# Fitting a minibinder to a helical surface of a Ureaplasma protein

A phenylalanine lay amid the modelled binding site, with a tyrosine from a neighboring helix on one side and a tyrosine from a loop on the other. They belonged to the target, an MG284/MPN403 family protein from Ureaplasma, whose partner here was an 88-residue minibinder.

Target sequence: MPVITPKVAQIRTIFQEYKKARHQLKALDIINEYSPSIATNVTQSIKWSKTLVEYTQIILNNMSREGSEILTHLYINEFQAKQLNYSPSSFYVKHKKAVDEFISLLNIYPSFAEKLFPNTPIIF

Starting binder: SDEEFQLHLRASELAYRVYRDFARRIGYDRANAVMRRAVRRLDELSSDPERIISVLEDFLRYLAERPDQRLTPEQIERLFERYAAPLQ

Here is the predicted structure of the unmutated complex.
């Protein structure tokens, strides 16, 4: 488990929201197949989830490949750090760099980030 | 609203494209610092994502026409401020 700093706590929350949004989108595909009227009633919530997923993916796509892979491995797939084939000291440095990179990209458009993640304080 | 969110997504994609172009010219650390100040200023001057998009598109066009122009971080920042001035 990486050390829990304020930035790590923020990243964990953002990716938890991302995963919830992805699961909601998958669940709606099933609901829409059986009950289109119910799917219509959740339209605004689905558009929010879709926007959140797309924005998070845009940030990951604009990160370094190594940084994006570290964050995906730890916070989306929830795999163990030891599976990344880094020494403990190398992992500490690269993980910190990946977290800093994600947050710096998030902060390029902070008013939108605050709209999408209202319960997560933006840390510079 | 959904339409507003889609405009903000487009604005963010353009902001990241400007950022990458700055990074190629002045390095990632300086590019990030310049972009955070620039986008924050645009957002403070206008909450209208269409105006933000227009400024970013104009600036990307300027840079695309001048791929070999050498600019310092200060010159890029001043140039960007000139494109943002009409947002008042």
């Amino acid at each position: 488990m990486p050390v829990i700093t304020p930035k790590v706590a923020q990243i964990r929350t953002i990716f938890q929201e991302y995963k919830k949004a992805r699961h909601q989108l998958k669940a709606l595909d099933i609901i829409n197949e059986y009950s289109p009227s119910i799917a219509t009633n959740v339209t605004q919530s689905i558009k929010w989830s879709k926007t959140l997923v797309e924005y998070t993916q845009i940030i990951l796509n604009n990160m370094s490949r190594e940084g994006s892979e570290i964050l995906t491995h730890l916070y989306i797939n929830e795999f163990q750090a030891k599976q990344l084939n880094y020494s403990p000291s190398s992992f500490y440095v690269k993980h910190k760099k990946a977290v800093d990179e994600f947050i710096s990209l998030l902060n390029i458009y902070p008013s939108f980030a605050e709209k999408l993640f209202p319960n997560t304080p933006i840390i510079f | 609203s959904d339409e507003e969110f889609q405009l903000h997504l487009r604005a963010s994609e353009l902001a990241y494209r400007v950022y990458r172009d700055f990074a190629r010219r002045i390095g990632y650390d300086r590019a990030n610092a310049v972009m955070r100040r620039a986008v924050r200023r645009l957002d403070e001057l206008s909450s209208d994502p269409e105006r933000i998009i227009s400024v970013l598109e104009d600036f990307l066009r300027y840079l695309a026409e001048r791929p070999d122009q050498r600019l310092t971080p200060e010159q890029i920042e001043r140039l960007f401020e000139r494109y943002a001035a009409p947002l008042q």

The binder's first helix ran across that phenylalanine, Phe112, and the two tyrosines, Tyr55 and Tyr109, while its second helix reached the target's Ser104 and Ile108. Each candidate was built from the working design, the best so far, and compared with it. All structures and effects described here are model predictions, untested by experiment.

## The rim of the interface

The first candidate carried valine in place of Arg20 and tyrosine in place of Met35, and predicted affinity fell sharply. Arg20, on the first helix, had hydrogen-bonded to the target's Asn62; Met35, on the second, had rested against Ile108. Valine cannot make that bond and tyrosine is bulkier than methionine, but with no reliable bound structure, neither could be singled out.

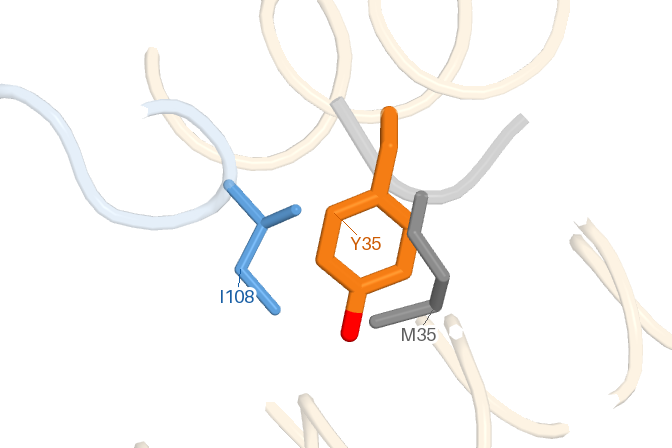
Tyrosine in place of Met35 near Ile108, with the old side chain gray, the new one orange and the target's residues blue. These views use one predicted model apiece and draw its polar contacts as dashes; the text goes by what most predictions agree on, which may be fewer bonds.

Valine in place of Glu13, with serine in place of Asp43, was strongly disfavored by the calculation. Glu13 had lain against the target's Ile58, and Asp43, in a binder loop, had hydrogen-bonded to Ser111. The complex could not be modelled with confidence; possibly the shorter side chains fell short of these partners.

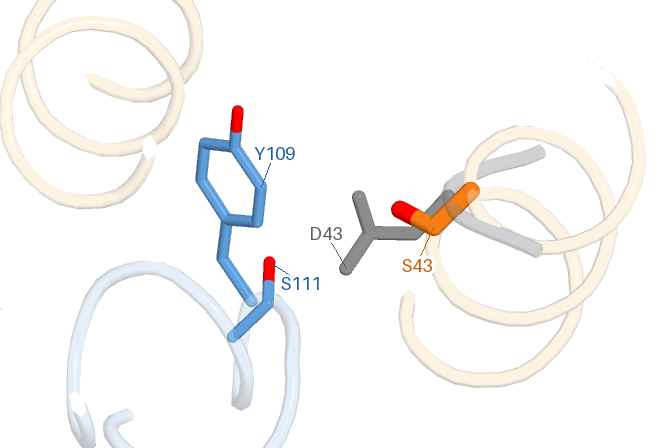
Serine in place of Asp43, overlaid on the earlier pose, with the target's Tyr109 and Ser111.

Leucine in place of Asp2 and isoleucine in place of Met35 were together predicted to diminish binding greatly. Asp2, at the start of the first helix, had formed a salt bridge with the target's Lys47, which leucine cannot do. Branched isoleucine may also have fitted Ile108 less readily than flexible methionine, though the binder's placement was too uncertain to tell.

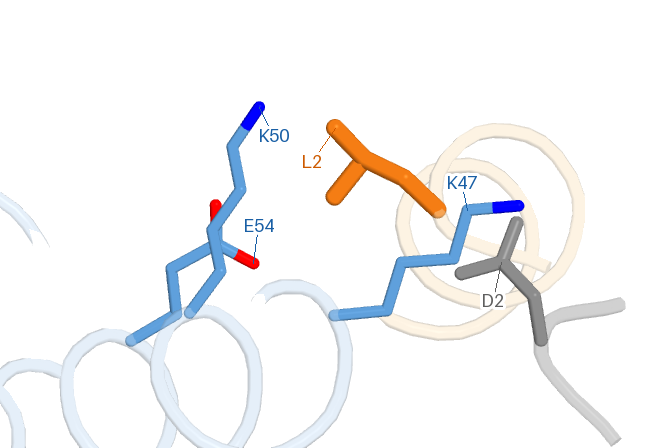
Leucine in place of Asp2, overlaid on the earlier pose, with the target's Lys47, Lys50 and Glu54.

With asparagine in place of Ala11 and methionine in place of Ile52, predicted affinity dropped steeply. Ala11 had sat against the target's Tyr109, which Ile52, on the third helix, only grazed. No dependable pose emerged. A larger, polar side chain at position 11 may have crowded the ring.

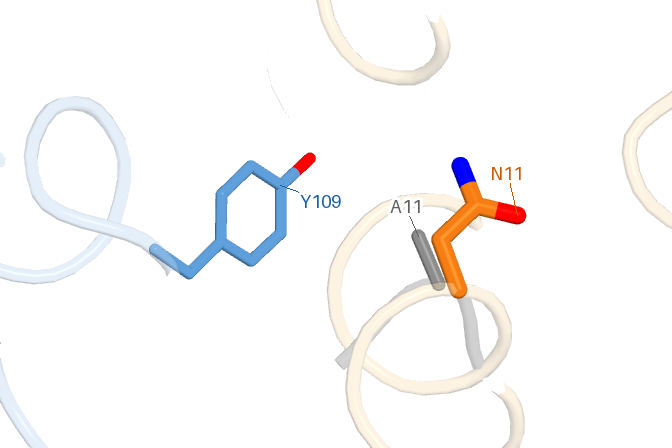
Asparagine in place of Ala11, beside the target's Tyr109.

## The face of the first helix

The next candidate had phenylalanine in place of Leu9 and histidine in place of Arg36, and the calculation heavily disfavored it. Leu9 had nestled among the target's Glu54, Tyr55, Ile58 and Phe112, whereas Arg36, on the second helix, had no consistent partner. A ring too large for leucine's space was a plausible cause, although the model gave no trustworthy complex to inspect.

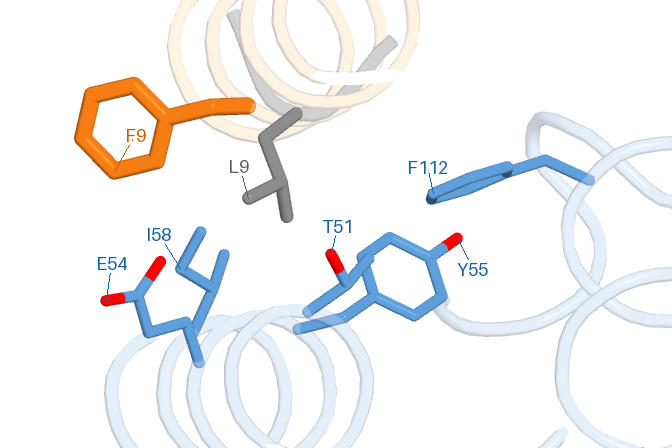
Phenylalanine in place of Leu9, among the target's Thr51, Glu54, Tyr55, Ile58 and Phe112.

Serine in place of Ala11, with isoleucine in place of Tyr16, left predicted affinity about level, and the working design was retained. Tyr16 had hydrogen-bonded to the target's Tyr55 and the backbone of Leu105, within a largely nonpolar patch that included Ile58 and Ile59. Isoleucine touched only Asn62 and Ile108, and Ser11 scarcely reached Tyr109. Perhaps in compensation, the binder's Ser12 met Phe112 and its Asp43 hydrogen-bonded to Tyr109.

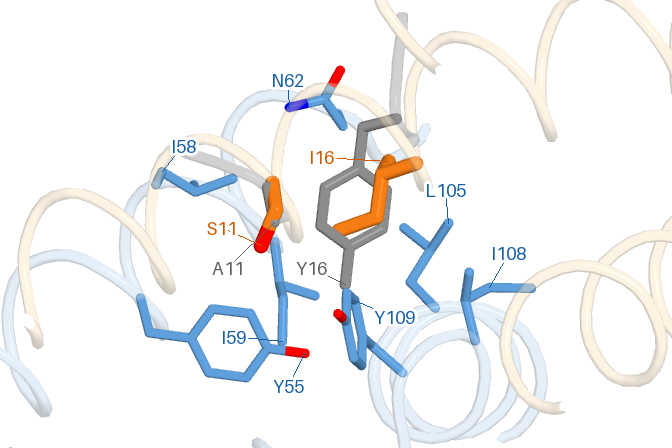
Isoleucine in place of Tyr16 and serine in place of Ala11, with the target's Tyr55, Ile58, Ile59, Asn62, Leu105, Ile108 and Tyr109.

Predicted affinity fell a long way with leucine in place of Tyr16 and alanine in place of Asn32. Neither could supply the earlier hydrogen bonds, including that from Asn32, on the second helix, to the target's Ser104. The pose was unresolved, and the pairing concealed what each replacement did alone.

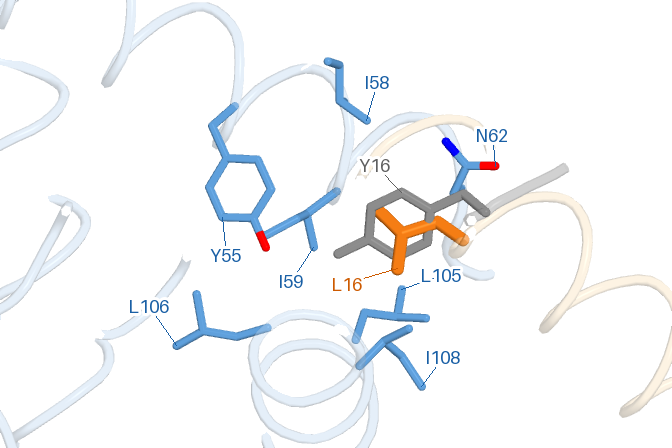
Leucine in place of Tyr16, with the target's Tyr55, Ile58, Ile59, Asn62, Leu105, Leu106 and Ile108.

Methionine in place of His8, by itself, was predicted to diminish binding. Histidine had touched the target's Phe112 and Tyr109 and hydrogen-bonded to the latter. Losing that bond may have mattered in this version of the binder, but no convincing pose was available to show it.

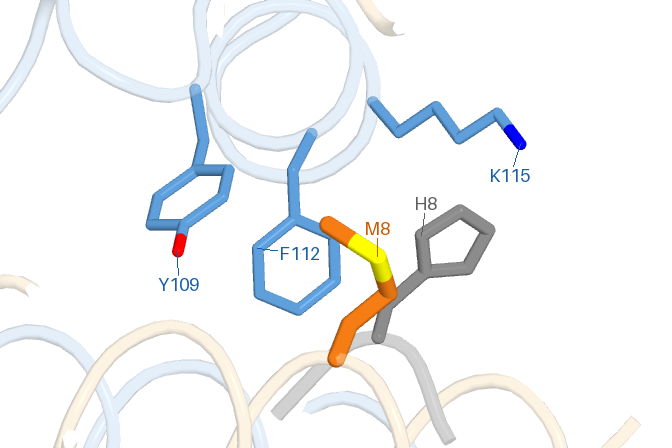
Methionine in place of His8, near the target's Tyr109, Phe112 and Lys115.

Leucine in place of Phe5, with serine in place of Arg20, was predicted to boost binding, and this candidate became the working design. Leucine kept the contacts with the target's Trp48 and Thr51, while Ser20 gave up the hydrogen bond to Asn62. The binder's Ser12 gained Phe112, and Asn32 lost its bond to Ser104. Smaller side chains may have let the helix settle better, though neither replacement could be credited separately.

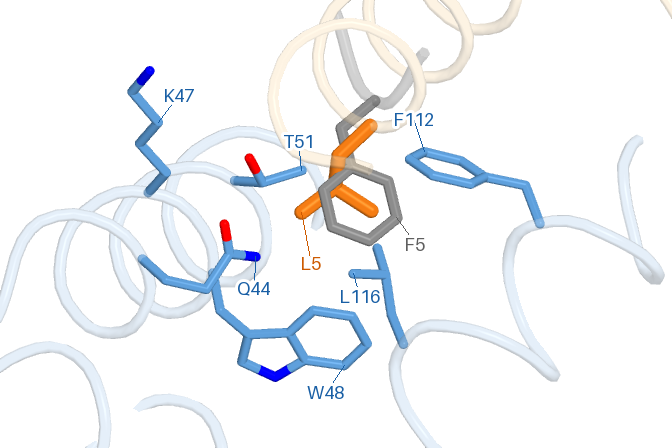
Leucine in place of Phe5, with the target's Gln44, Lys47, Trp48, Thr51, Phe112 and Leu116.

Phenylalanine in place of Leu5, with aspartate in place of Ser12, was strongly disfavored and yielded no credible pose. Leu5 had lain on the target's Trp48 and Thr51, and Ser12 among Tyr55, Tyr109 and Phe112. Since the starting design had accommodated phenylalanine, suspicion fell on the aspartate: a charge enclosed by aromatic rings loses its water with little in return.

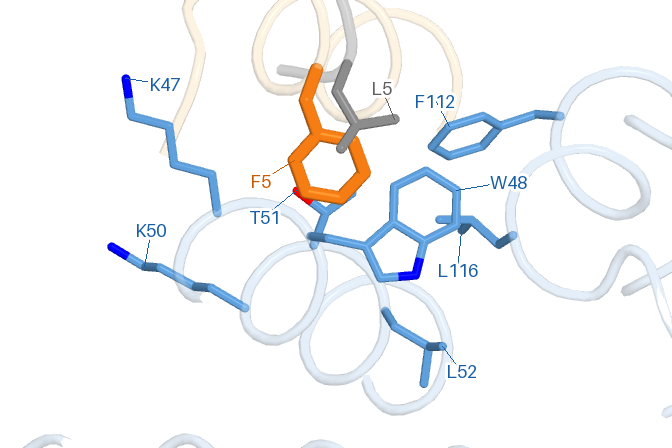
Phenylalanine in place of Leu5, overlaid on the earlier pose, with the target's Lys47, Trp48, Lys50, Thr51, Leu52, Phe112 and Leu116.

Asparagine in place of His8 brought a large fall in predicted affinity. In this working design, histidine had leaned on the target's Phe112. The candidate could not be placed reliably, but a short, polar amide would probably cover that ring poorly.

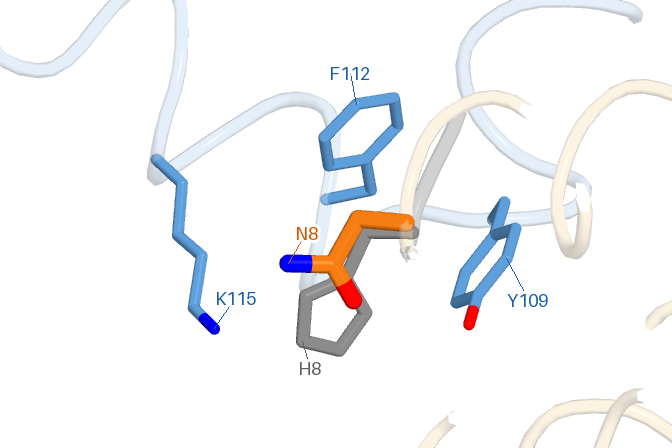
Asparagine in place of His8, overlaid on the earlier pose, with the target's Tyr109, Phe112 and Lys115.

## Around Ile108 and Phe112

The calculation disfavored lysine in place of Arg36. By now this second-helix position lay against the target's Asn107 and Ile108. Lysine preserved both the contacts and the positive charge, and the binder's Asn32 even recovered its hydrogen bond to Ser104, so the contacts did not account for the decline.

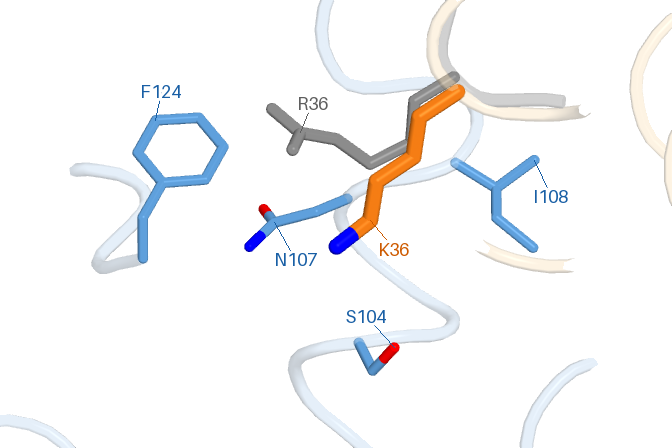
Lysine in place of Arg36, near the target's Ser104, Asn107, Ile108 and Phe124.

Arginine in place of Tyr16 and phenylalanine in place of Tyr19 were predicted to diminish binding severely. Both tyrosines had touched the target's Leu105 and Ile108. Phenylalanine removed only a hydroxyl, whereas arginine brought a charge to a mostly nonpolar patch. That made arginine the likelier cause, although no firm pose supported the inference.

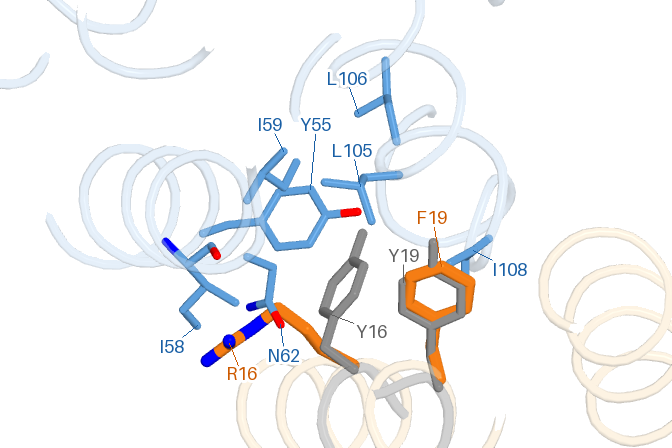
Arginine in place of Tyr16 and phenylalanine in place of Tyr19, overlaid on the earlier pose, with the target's Tyr55, Ile58, Ile59, Asn62, Leu105, Leu106 and Ile108.

With methionine in place of His8 and glutamine in place of Arg36, predicted affinity rose greatly, and both were carried forward. Met8 still met the target's Phe112, and Gln36 still met Asn107 and Ile108. The binder's Glu13 came near the like-charged Glu54, hardly an advantage, so the contacts left the gain unexplained. Methionine alone had been disfavored in the starting design, suggesting that its value depended on the other replacements, or that glutamine supplied the benefit.

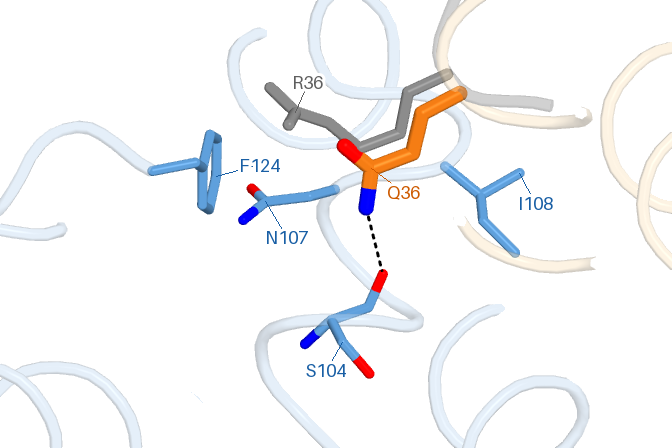
Glutamine in place of Arg36, near the target's Ser104, Asn107, Ile108 and Phe124.

Aspartate in place of Met8, with alanine in place of Gln36, sent predicted affinity far down and left the pose in doubt. Aspartate offered a short, charged group where methionine had covered the target's Phe112, and alanine had little reach toward Asn107 and Ile108. Either could have contributed.

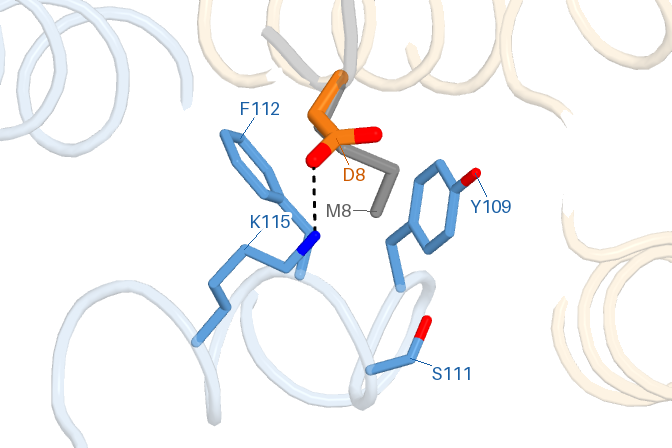
Aspartate in place of Met8, near the target's Tyr109, Ser111, Phe112 and Lys115.

## Along Tyr55

Leucine in place of Tyr16, this time alone, was favored by the calculation and entered the working design. It surrendered tyrosine's hydrogen bonds and its contact with the target's Ile108, but kept Tyr55, Ile58, Asn62 and Leu105 and added Ile59. Elsewhere, the binder's Ala15 reached Ile108, Leu5 reached Phe112 and Met8 reached Ser111. Leu9 left Thr51, Ser12 left Tyr109, and Glu13 drew away from Glu54. Nonpolar fit apparently outweighed the hydrogen bonds here; leucine's earlier setback may have reflected the accompanying alanine or the different background.

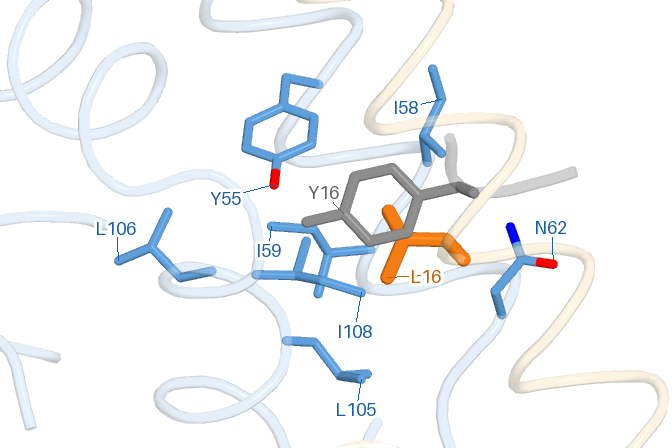
Leucine in place of Tyr16, among the target's Tyr55, Ile58, Ile59, Asn62, Leu105, Leu106 and Ile108.

Proline in place of Leu9, with asparagine in place of Ser12, was predicted to diminish binding drastically. The pose shifted: both positions kept the target's Tyr55 but lost Phe112, as did the binder's Leu5. Gln6 lost its hydrogen bond to Thr51, and new contacts, such as Ala11 with Phe112, did not compensate. Proline lacks the backbone hydrogen that a helix uses for bonding and may have distorted this one, while asparagine may have crowded serine's space.

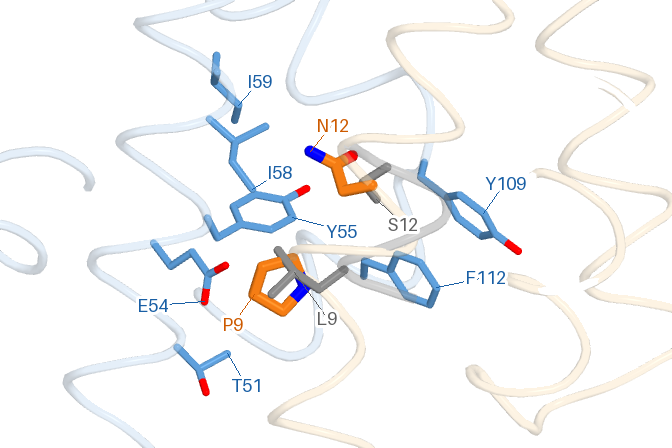
Proline in place of Leu9 and asparagine in place of Ser12, with the target's Thr51, Glu54, Tyr55, Ile58, Ile59, Tyr109 and Phe112.

Arginine in place of Met8 and aspartate in place of Ser12 lowered predicted affinity sharply, with no secure pose. Met8 had spanned the target's Tyr109, Ser111, Phe112 and Lys115, and Ser12 had fitted against Tyr55 and Phe112. Both replacements brought charge to an aromatic surface, and arginine may also have been repelled by Lys115.

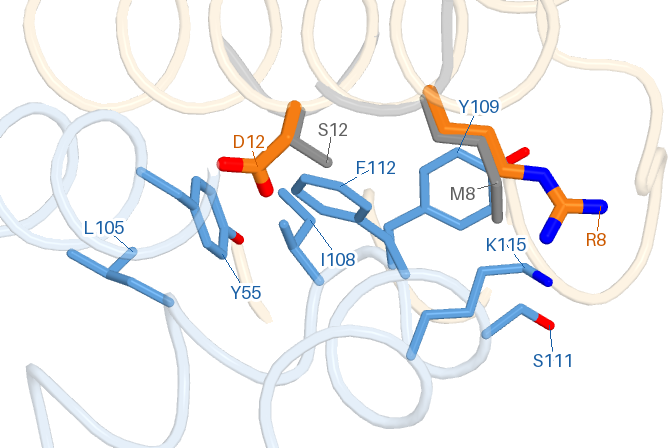
Arginine in place of Met8 and aspartate in place of Ser12, overlaid on the earlier pose, with the target's Tyr55, Leu105, Ile108, Tyr109, Ser111, Phe112 and Lys115.

## What the target wants from a binder

The best design overall carried Leu5, Met8, Leu16, Ser20 and Gln36. Its interface was modelled with confidence, and the calculation favored it strongly over the start.

Final binder: SDEELQLMLRASELALRVYSDFARRIGYDRANAVMQRAVRRLDELSSDPERIISVLEDFLRYLAERPDQRLTPEQIERLFERYAAPLQ

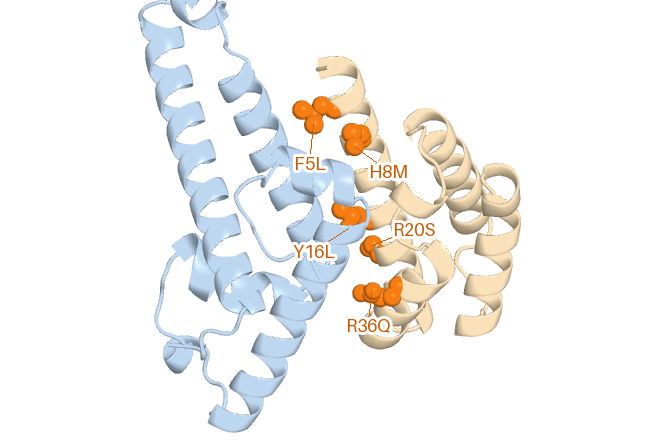
The whole final complex, with the target pale blue, the binder pale orange and the side chains that differ from the start as orange spheres.

The predictions favored a first helix presenting medium-sized nonpolar side chains: leucine at binder position 5 against the target's Trp48 and Phe112, methionine at 8 across Tyr109 and Phe112, leucine at 9 against Tyr55 and Phe112, and leucine at 16 among Ile58, Ile59 and Leu105. Between them, small Ala11 and Ser12 appeared to allow a close approach. Only Leu16 was shown to be favorable on its own; Leu5, Met8, Ser20 and Gln36 arrived in pairs.

Around this core, the favored design kept Met35 and Val39 on the target's Ile108. Its polar links lay at the rim: binder Gln6 to target Thr51, Tyr19 to Glu101, Asp29 to Lys97, Asn32 to Ser104 and Asp43 to Ser111.

The calculation disfavored candidates with charge at binder positions 8, 12 or 16, asparagine at 8, 11 or 12, or phenylalanine or proline at 9, though most of these were tried alongside another replacement. Overall, the predictions favored an unbroken helix with a compact, uncharged face over the target's aromatic residues, with charged groups kept to the edges.